Nanobody substitutions at a helical surface of YgiN

A phenylalanine flanked by glutamates and aliphatic side chains is the distinctive feature of this largely helical site on the quinol monooxygenase YgiN from Actinomycetes. The binder is a 124-residue nanobody, numbered sequentially along its chain rather than by an antibody scheme. All structures and binding effects below are computational predictions, not experimental measurements.

Target sequence: MTVDRGQWTLLEAQPGKGDVLAEFLRECHGLAASETGTVAWLALRLSETTFGLLATFQGEPARRVHLAGAIPAGIAHAAGELLAGEPDSRPVDILGAT

Starting nanobody: QVQLVESGGGLVQPGGSLRLSCAASGFTLSDYIMGWFRQDPGKEREFVAALNDSIGFTAYADSVKGRFTISRDNAKNTLYLQMNNPKPEDTAVYYCARIKSLLNYDEVENVDYWGQGTQVTVSS

A model of the two together, with the target as the first chain:
């Protein structure tokens, strides 16, 4: 089966909340490890307050399961305390993965 | 052995103030997310406040924002809840809690240790 779908999300932390968001995302990694349809889940710290998430899937059904799962729900739940604005999330096609 | 012992509850007038304390033993309080929950008889425990100031995390239930302050004294291994301008709806048993994670910090299922509780009664 081919890893050909992804979800890219940009997150911006509130001022002074970068370390809190980093720790939050480390906890999300534990949830990602239990998502059988999510092939890779990467949380990236781009700056003090800017973070990127890349999740990858074998096909569109697995992406939909992830989007309905605990990680997007947890981010939405914590957004008022941690995020400066709405997550910027978009589907992507994976052109190659090793 | 992990223990959490609350104190400082009692009767308080509306508009007054009260400070709750939670003495922790068997672990270093500053290494964990700590919180306060409260419960009316016959109802489920509800979230009040949480703190992990080592990473700058503080959260409050909407019903207490601006009136209650969670804090801790690391030298005494003690958690506090300062209750300012209490209202009759704040009457409850207050529980100190050690919280497992940030993901669901406000959910009862995310608590691994509870105190025995201390009663707060706000008279009219």
């Amino acid at each position: 089966m081919t890893v050909d779908r992804g979800q890219w999300t940009l997150l911006e932390a509130q001022p002074g909340k970068g370390d809190v968001l980093a720790e939050f995302l480390r906890e999300c990694h534990g949830l990602a490890a239990s998502e059988t349809g999510t092939v890779a889940w990467l949380a990236l710290r781009l700056s003090e307050t800017t973070f990127g998430l890349l999740a990858t899937f074998q096909g569109e059904p697995a992406r939909r399961v992830h989007l309905a799962g605990a990680i997007p729900a947890g981010i939405a739940h914590a957004a008022g305390e941690l995020l400066a604005g709405e997550p910027d999330s978009r589907p992507v096609d994976i052109l190659g993965a090793t | 052995q992990v223990q959490l012992v609350e104190s400082g509850g009692g009767l308080v007038q509306p508009g007054g103030s009260l400070r709750l304390s939670c003495a922790a033993s068997g672990f270093t309080l500053s290494d964990y997310i700590m919180g306060w929950f409260r419960q009316d008889p016959g109802k489920e425990r509800e979230f009040v406040a949480a703190l992990n100031d080592s990473i700058g995390f503080t959260a409050y239930a909407d019903s207490v924002k601006g009136r209650f302050t969670i804090s801790r004294d690391n030298a005494k291994n003690t958690l506090y809840l300062q209750m300012n301008n209490p209202k009759p709806e704040d009457t409850a048993v207050y529980y100190c809690a050690r919280i497992k994670s940030l993901l669901n910090y406000d959910e009862v299922e995310n608590v691994d240790y509870w105190g025995q509780g201390t009663q707060v009664t706000v008279s009219s």

In the starting model, the nanobody's CDR3 lays L102 and L103 against that phenylalanine, target F24, and its D106 hydrogen-bonds to target H77. In CDR2, I55 and F57 cover target V20, while A59 meets target E81, which also forms a salt bridge with framework K65. Each design is made from, and compared with, the best sequence so far, called the baseline.

Design 1. With G56→K, L102→N and D106→G, the variant's predicted affinity is lower than the baseline's. In the baseline, CDR2 G56 only grazes target K17 and V20, L102 rests against target E23, F24 and E27, and D106 hydrogen-bonds to target H77. The variant cannot be placed reliably on the target. Asparagine offers less nonpolar surface than leucine and glycine removes the hydrogen-bonding carboxylate, so either could contribute.

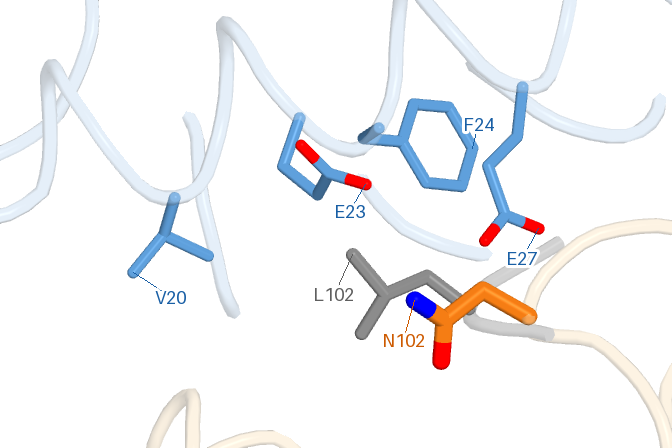
L102→N beside target V20, E23, F24 and E27, with the old side chain in gray, the new one in orange and target residues in blue. Throughout, dashed lines are the polar contacts of just the one model drawn; a bond that most other predictions lack is treated as absent in the text.

Design 2. With G56→P, L102→Q and L103→I, the binder is expected to bind the target less avidly. Baseline L103 contacts target F24, E27, C28 and L31, and the backbones of both CDR3 leucines hydrogen-bond to target E27. The variant's binding geometry is uncertain. Proline restricts the CDR2 backbone, glutamine brings a polar amide toward target F24, and isoleucine changes shape while staying hydrophobic; their effects cannot be separated.

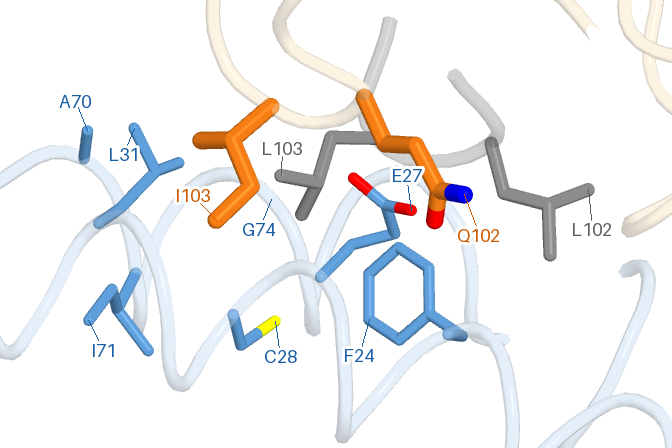
L103→I and L102→Q, with target F24, E27, C28 and L31.

Design 3. The prediction for Y105→H is a decline from the baseline. CDR3 Y105 makes only marginal contact with target E81, yet the histidine variant yields no dependable complex. That contact does little to explain the loss. The smaller, more polar ring may support the loop less well.

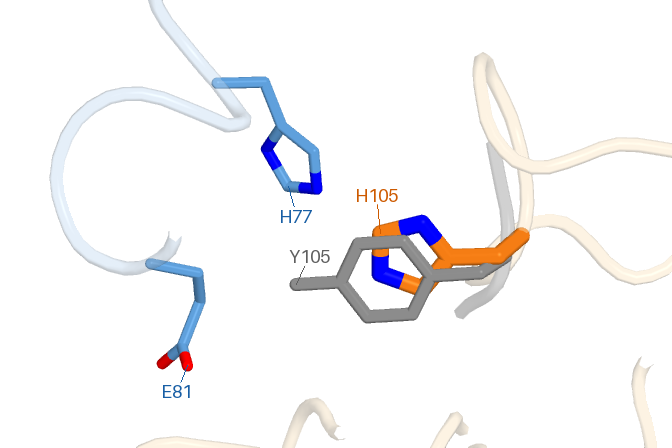
Y105→H near target H77 and E81.

Design 4. Together, F57→W, T58→L and L103→F weaken predicted binding. In the baseline, F57 lies on target V20, T58 brushes target E81, and L103 sits in the patch around target F24 and C28. All the replacements are larger, and the model no longer settles on an orientation. Crowding is plausible, though it cannot be assigned to one position.

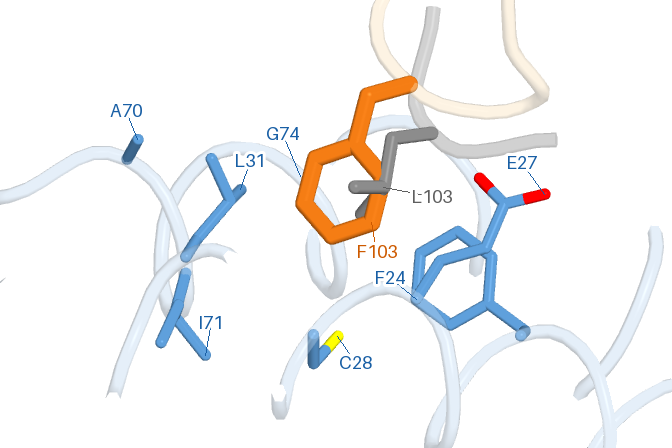
L103→F, with target F24, E27, C28 and L31.

Design 5. Modeling suggests that, upon I55→L, S101→T and L103→F, the binder loses affinity. Baseline I55 contacts target V20 and E23, and S101 just reaches target E27; the variant's contacts are unresolved. The substitutions at 55 and 101 are chemically mild, although both alter branching beside the backbone. The aromatic ring at 103 is shared with design 4, which makes it a suspect without isolating it.

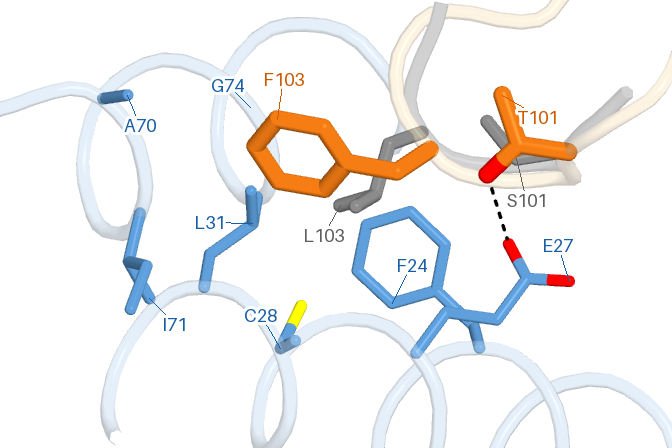
L103→F and S101→T, with target F24, E27, C28 and L31.

Design 6. Set against the baseline, the variant with S101→N, L102→K and L103→Y is predicted to bind more weakly. It rewrites the CDR3 stretch that meets target F24 and E27, and no trustworthy arrangement emerges. Lysine might seem suited to the nearby target glutamates, but L102 supplies nonpolar contact, which a charged side chain probably replaces poorly. The added bulk at 101 and 103 may also matter.

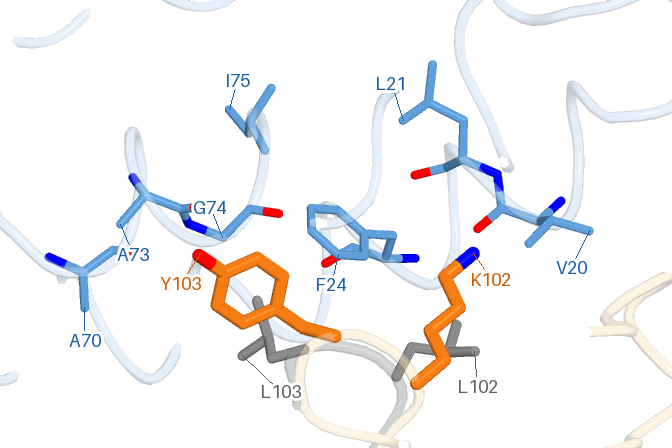
L103→Y and L102→K, laid onto the earlier design's pose, with target V20, F24, A70 and G74.

Design 7. The I55→T, S101→Q variant appears, by computation, to have lower affinity than the baseline. Its position on the target is poorly defined. Threonine keeps the branching of I55 but offers less hydrocarbon to target V20 and E23, while glutamine lengthens a residue that only skims target E27. Either lost packing or added bulk could be responsible.

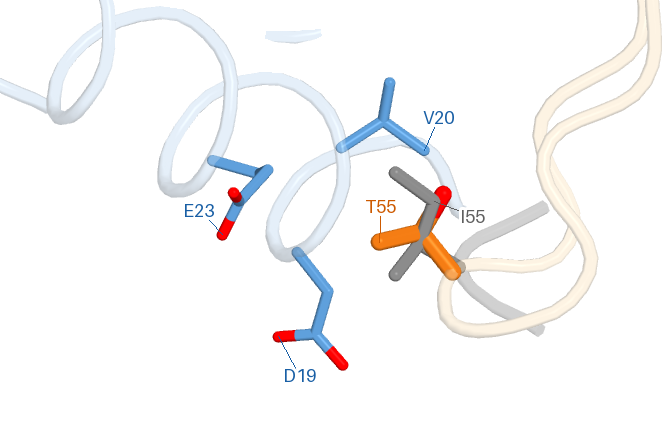
I55→T beside target D19, V20 and E23.

Design 8. With G56→Y, F57→I and L103→V, the binder may well hold the target less tightly in the prediction. The substitutions put a ring on a glycine near target K17, remove the ring that covers target V20, and shorten the side chain reaching target C28 and L31. No convincing complex results. Thinner hydrophobic contact from both loops is one possible reason.

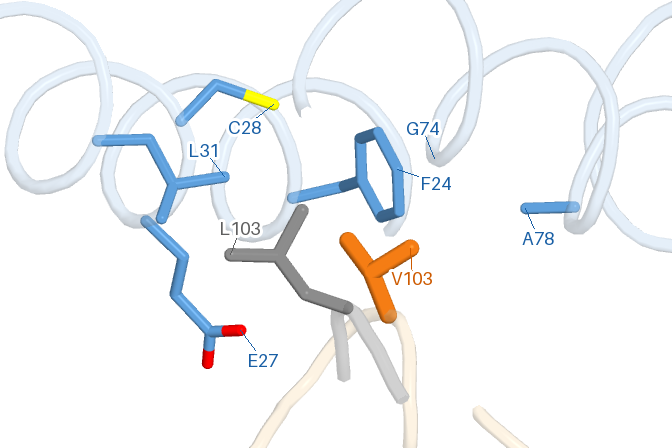
L103→V, laid onto the earlier design's pose, with target F24, E27, C28 and L31.

Design 9. For T58→I, the computed affinity shows essentially no departure from the baseline. Threonine and isoleucine alike make only glancing contact with target E81, so this CDR2 position seems peripheral and its hydroxyl dispensable. The starting sequence remains the baseline.

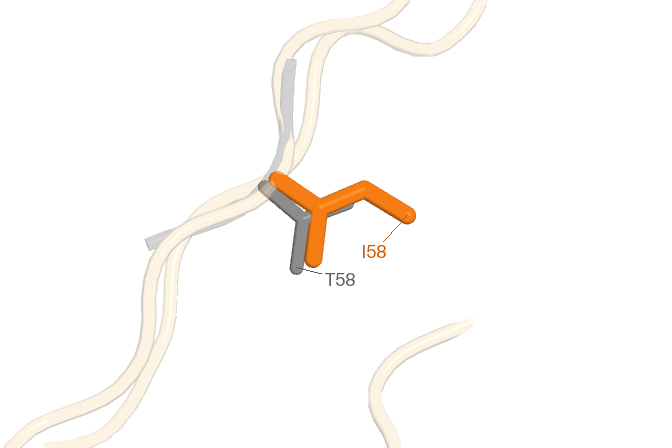
T58→I, with no target residue close enough to be drawn.

Design 10. The pair A59→K and L103→I weakens modeled binding. Baseline A59 sits against target E81, and L103 against target F24, E27, C28 and L31; the variant has no well-supported placement. Lysine could in principle pair with target E81, but it needs much more room than alanine, and binder K65 already serves that carboxylate. The isoleucine's share in the loss is unknown.

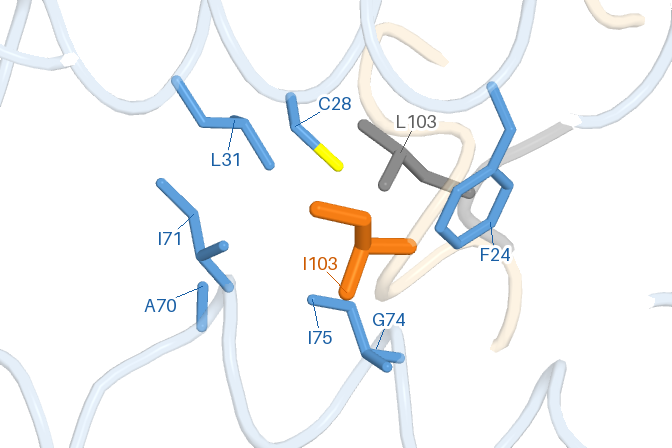
L103→I, with target F24, C28, L31 and I71.

Design 11. Modeling indicates that, upon S101→G and N104→Y, the binder gains affinity. N104 has no persistent target contact, whereas Y104 lies against target G74 and H77 and hydrogen-bonds to the backbone of target A70 and G74. A glycine in a helix leaves an open surface that suits a flat ring. G101 touches target E27 as lightly as serine does, and binder L102 now also reaches target V20. The tyrosine is the more visible change, but glycine may help the loop adjust, and neither is tested alone. Both enter the new baseline.

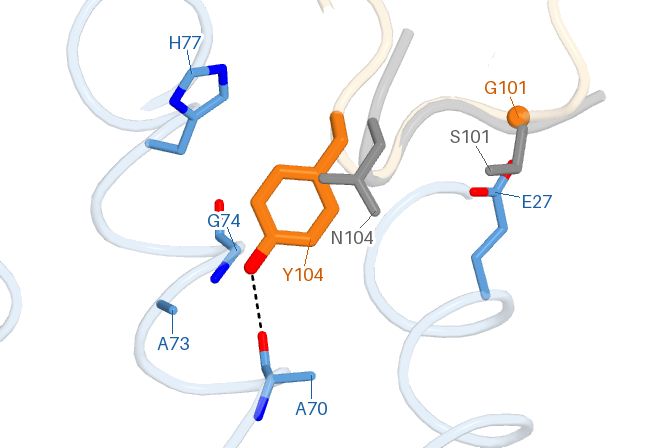
N104→Y and S101→G, with target E27, A70, G74 and H77.

Design 12. Relative to this baseline, the G101→H, L102→Y variant binds more weakly in the model. Baseline L102 spans target V20, E23, F24 and E27, with G101 at the edge of target E27. With rings at both positions, the model finds no secure fit, perhaps because they displace the backbone that hydrogen-bonds to target E27.

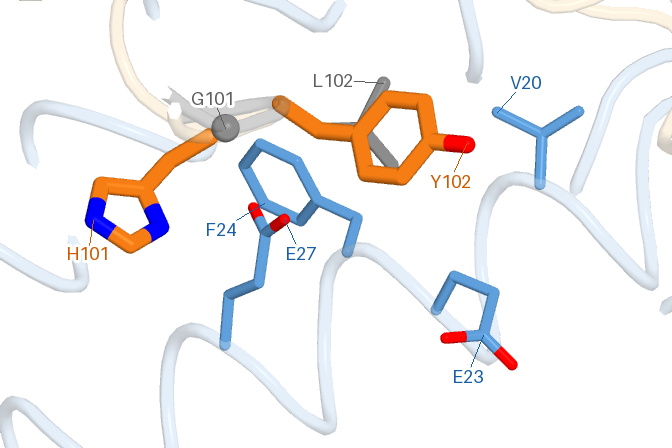
L102→Y and G101→H, with target V20, E23, F24 and E27.

Design 13. With G101→N alone, predicted affinity falls below the baseline's. The variant's docking is indeterminate, although G101 itself scarcely meets target E27. Serine and glycine both support a defined complex, while every larger residue tried here accompanies a loss. The position probably has little room or constrains the shape of CDR3.

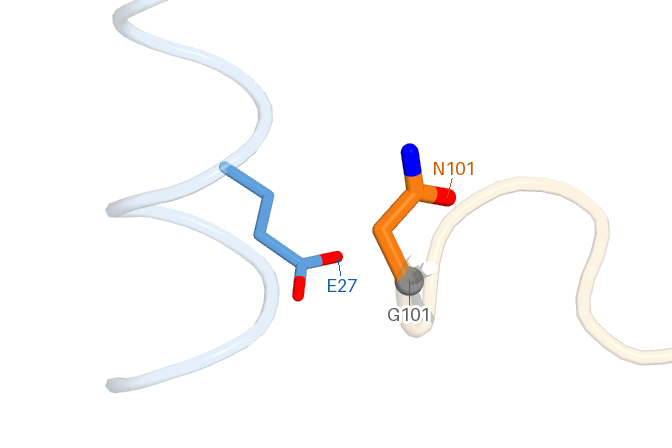
G101→N near target E27.

Design 14. With L103→Y, the binder is expected to bind far less avidly. The leucine's contacts with target F24, E27, C28 and L31 give way to an unresolved interface. This single substitution suggests that the patch cannot accommodate a long, rigid ring with a polar tip. It also agrees with the losses in designs 4 to 6, all aromatic at 103.

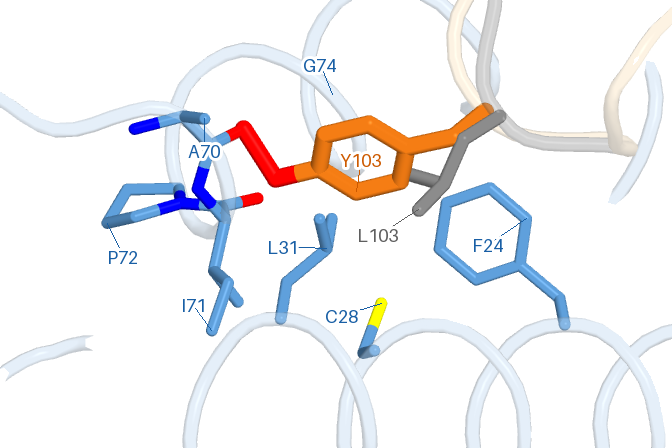
L103→Y, with target F24, C28, L31 and I71.

Design 15. For F57→L, T58→F and G101→Q, the predicted result is a decline from the baseline. There, F57 contacts target V20 and L82, and T58 lightly touches target K17 and E81. The variant lacks a credible bound position. Leucine reduces the nonpolar surface at 57, but the ring at 58 and the enlarged residue at 101 are competing explanations.

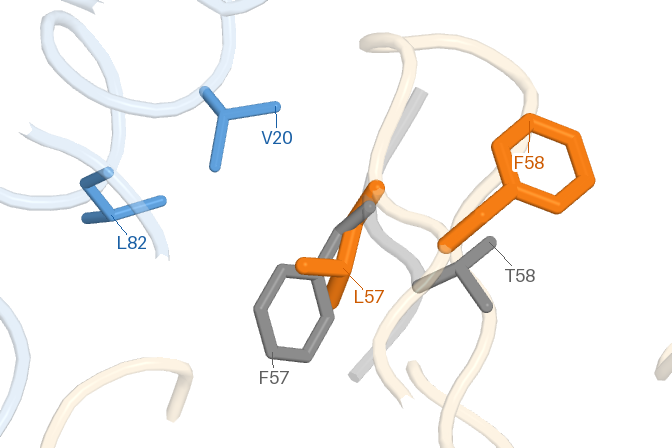
F57→L and T58→F, with target V20 and L82.

Design 16. Y104→F has little or no effect on predicted binding. Phenylalanine gives up the hydrogen bonds to the backbone of target A70 and G74, retains the contacts with target G74 and H77, and adds target A73. The ring therefore seems to matter more than the hydroxyl. The baseline keeps tyrosine.

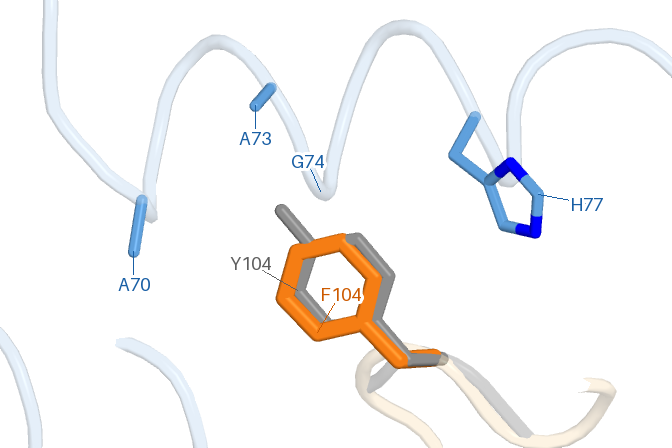
Y104→F, with target A70, A73, G74 and H77.

Design 17. In the model, Y105→W brings a large gain in affinity. Tyrosine only approaches target E81, whereas tryptophan sits firmly against target A78 and E81. Its broader ring system probably covers helix surface left open by the small alanine. Elsewhere, binder I55 picks up contact with target V20, while Y104 loses its hydrogen bond to target A70 and D106 its packing against target H77. W105 is carried forward.

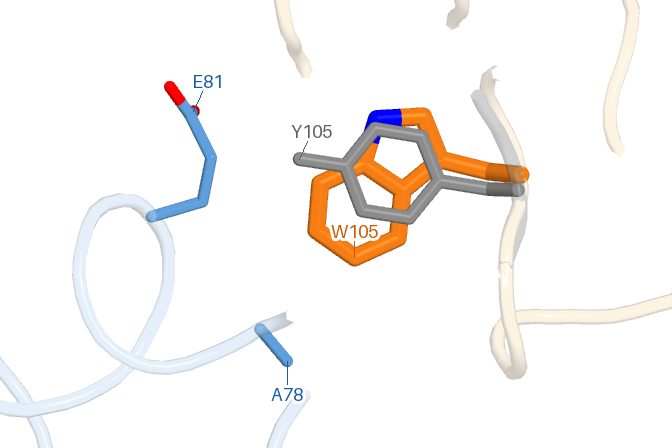
Y105→W, with target A78 and E81.

Design 18. Compared with the baseline, the W105→F variant is predicted to bind far more weakly. Phenylalanine keeps contact with target E81 but no longer reaches target A78. The Y104 hydrogen bond to target A70 and the D106 packing against target H77 both return without compensating. Aromatic character alone thus appears insufficient, and tryptophan's reach is the likely advantage.

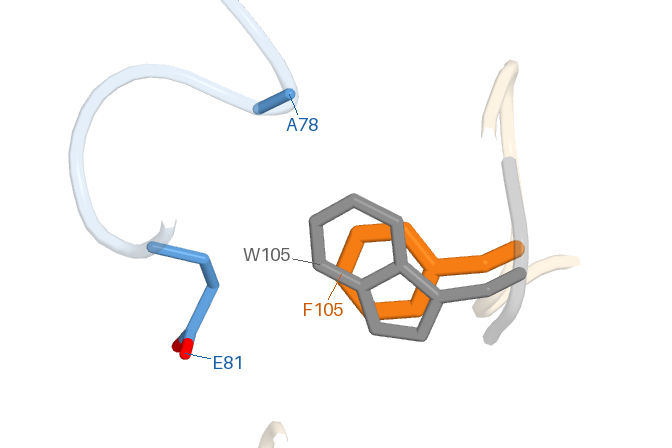
W105→F, with target A78 and E81.

Design 19. With N52→K, T58→I and L103→I, the variant's computed affinity is higher than the baseline's. CDR2 N52 has no lasting target contact, while K52 comes just within reach of target E23, where opposite charges may help. I58 remains marginal to target K17 and E81. I103 preserves the leucine's contacts with target F24, E27, C28 and L31 and the backbone hydrogen bond to target E27. These small differences do not identify the source of the gain. Isoleucine is evidently tolerated here, so the losses in designs 2 and 10 may reflect the accompanying substitutions or the earlier CDR3. All three substitutions are kept.

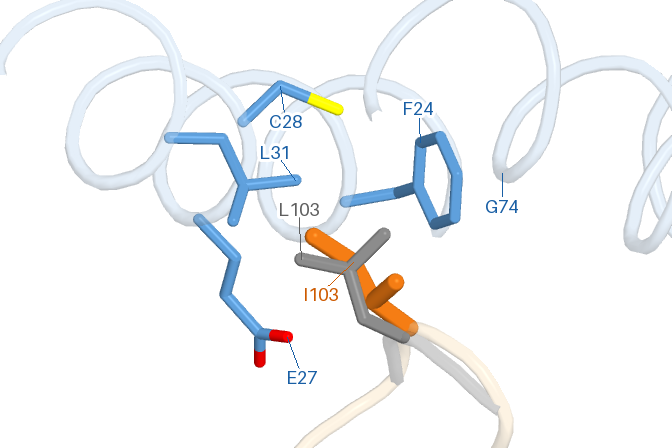
L103→I, with target F24, E27, C28 and L31.

Design 19 is the best overall, with a confidently modeled interface and predicted binding far stronger than at the start. It carries N52→K, T58→I, S101→G, L103→I, N104→Y and Y105→W.

Final nanobody: QVQLVESGGGLVQPGGSLRLSCAASGFTLSDYIMGWFRQDPGKEREFVAALKDSIGFIAYADSVKGRFTISRDNAKNTLYLQMNNPKPEDTAVYYCARIKGLIYWDEVENVDYWGQGTQVTVSS

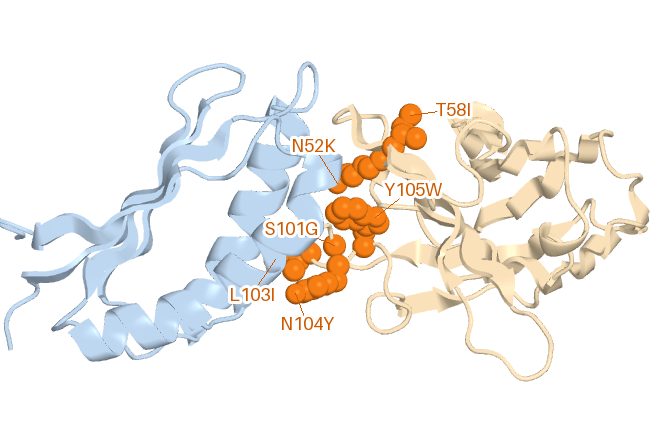
The final complex, with the target in pale blue, the binder in pale orange and side chains that differ from the start as orange spheres.

The predictions favor a binder whose CDR3 covers both helical stretches of the site with well-fitted hydrophobic side chains. Around target F24, they favor leucine at 102 and leucine or isoleucine at 103, with both backbones hydrogen-bonded to target E27 and a small residue, glycine or serine, at 101. On the other stretch, they favor tyrosine or phenylalanine at 104 over target G74 and H77, and above all tryptophan at 105 over target A78 and E81. Binder D106 retains its hydrogen bond to target H77. In CDR2, I55 and F57 cover target V20 and A59 meets target E81, although these residues and L102 and D106 are varied only in combinations. Position 58 accepts threonine or isoleucine, and lysine at 52 is compatible with nearby target E23.

The predictions disfavor aromatic rings at 103, side chains larger than serine at 101 and rings smaller than tryptophan's at 105. Less conclusively, they disfavor polar replacements at 55 and 102 and substitution of G56. Despite its acidic residues, this target appears to reward close nonpolar fit more than lysines placed at existing packing positions.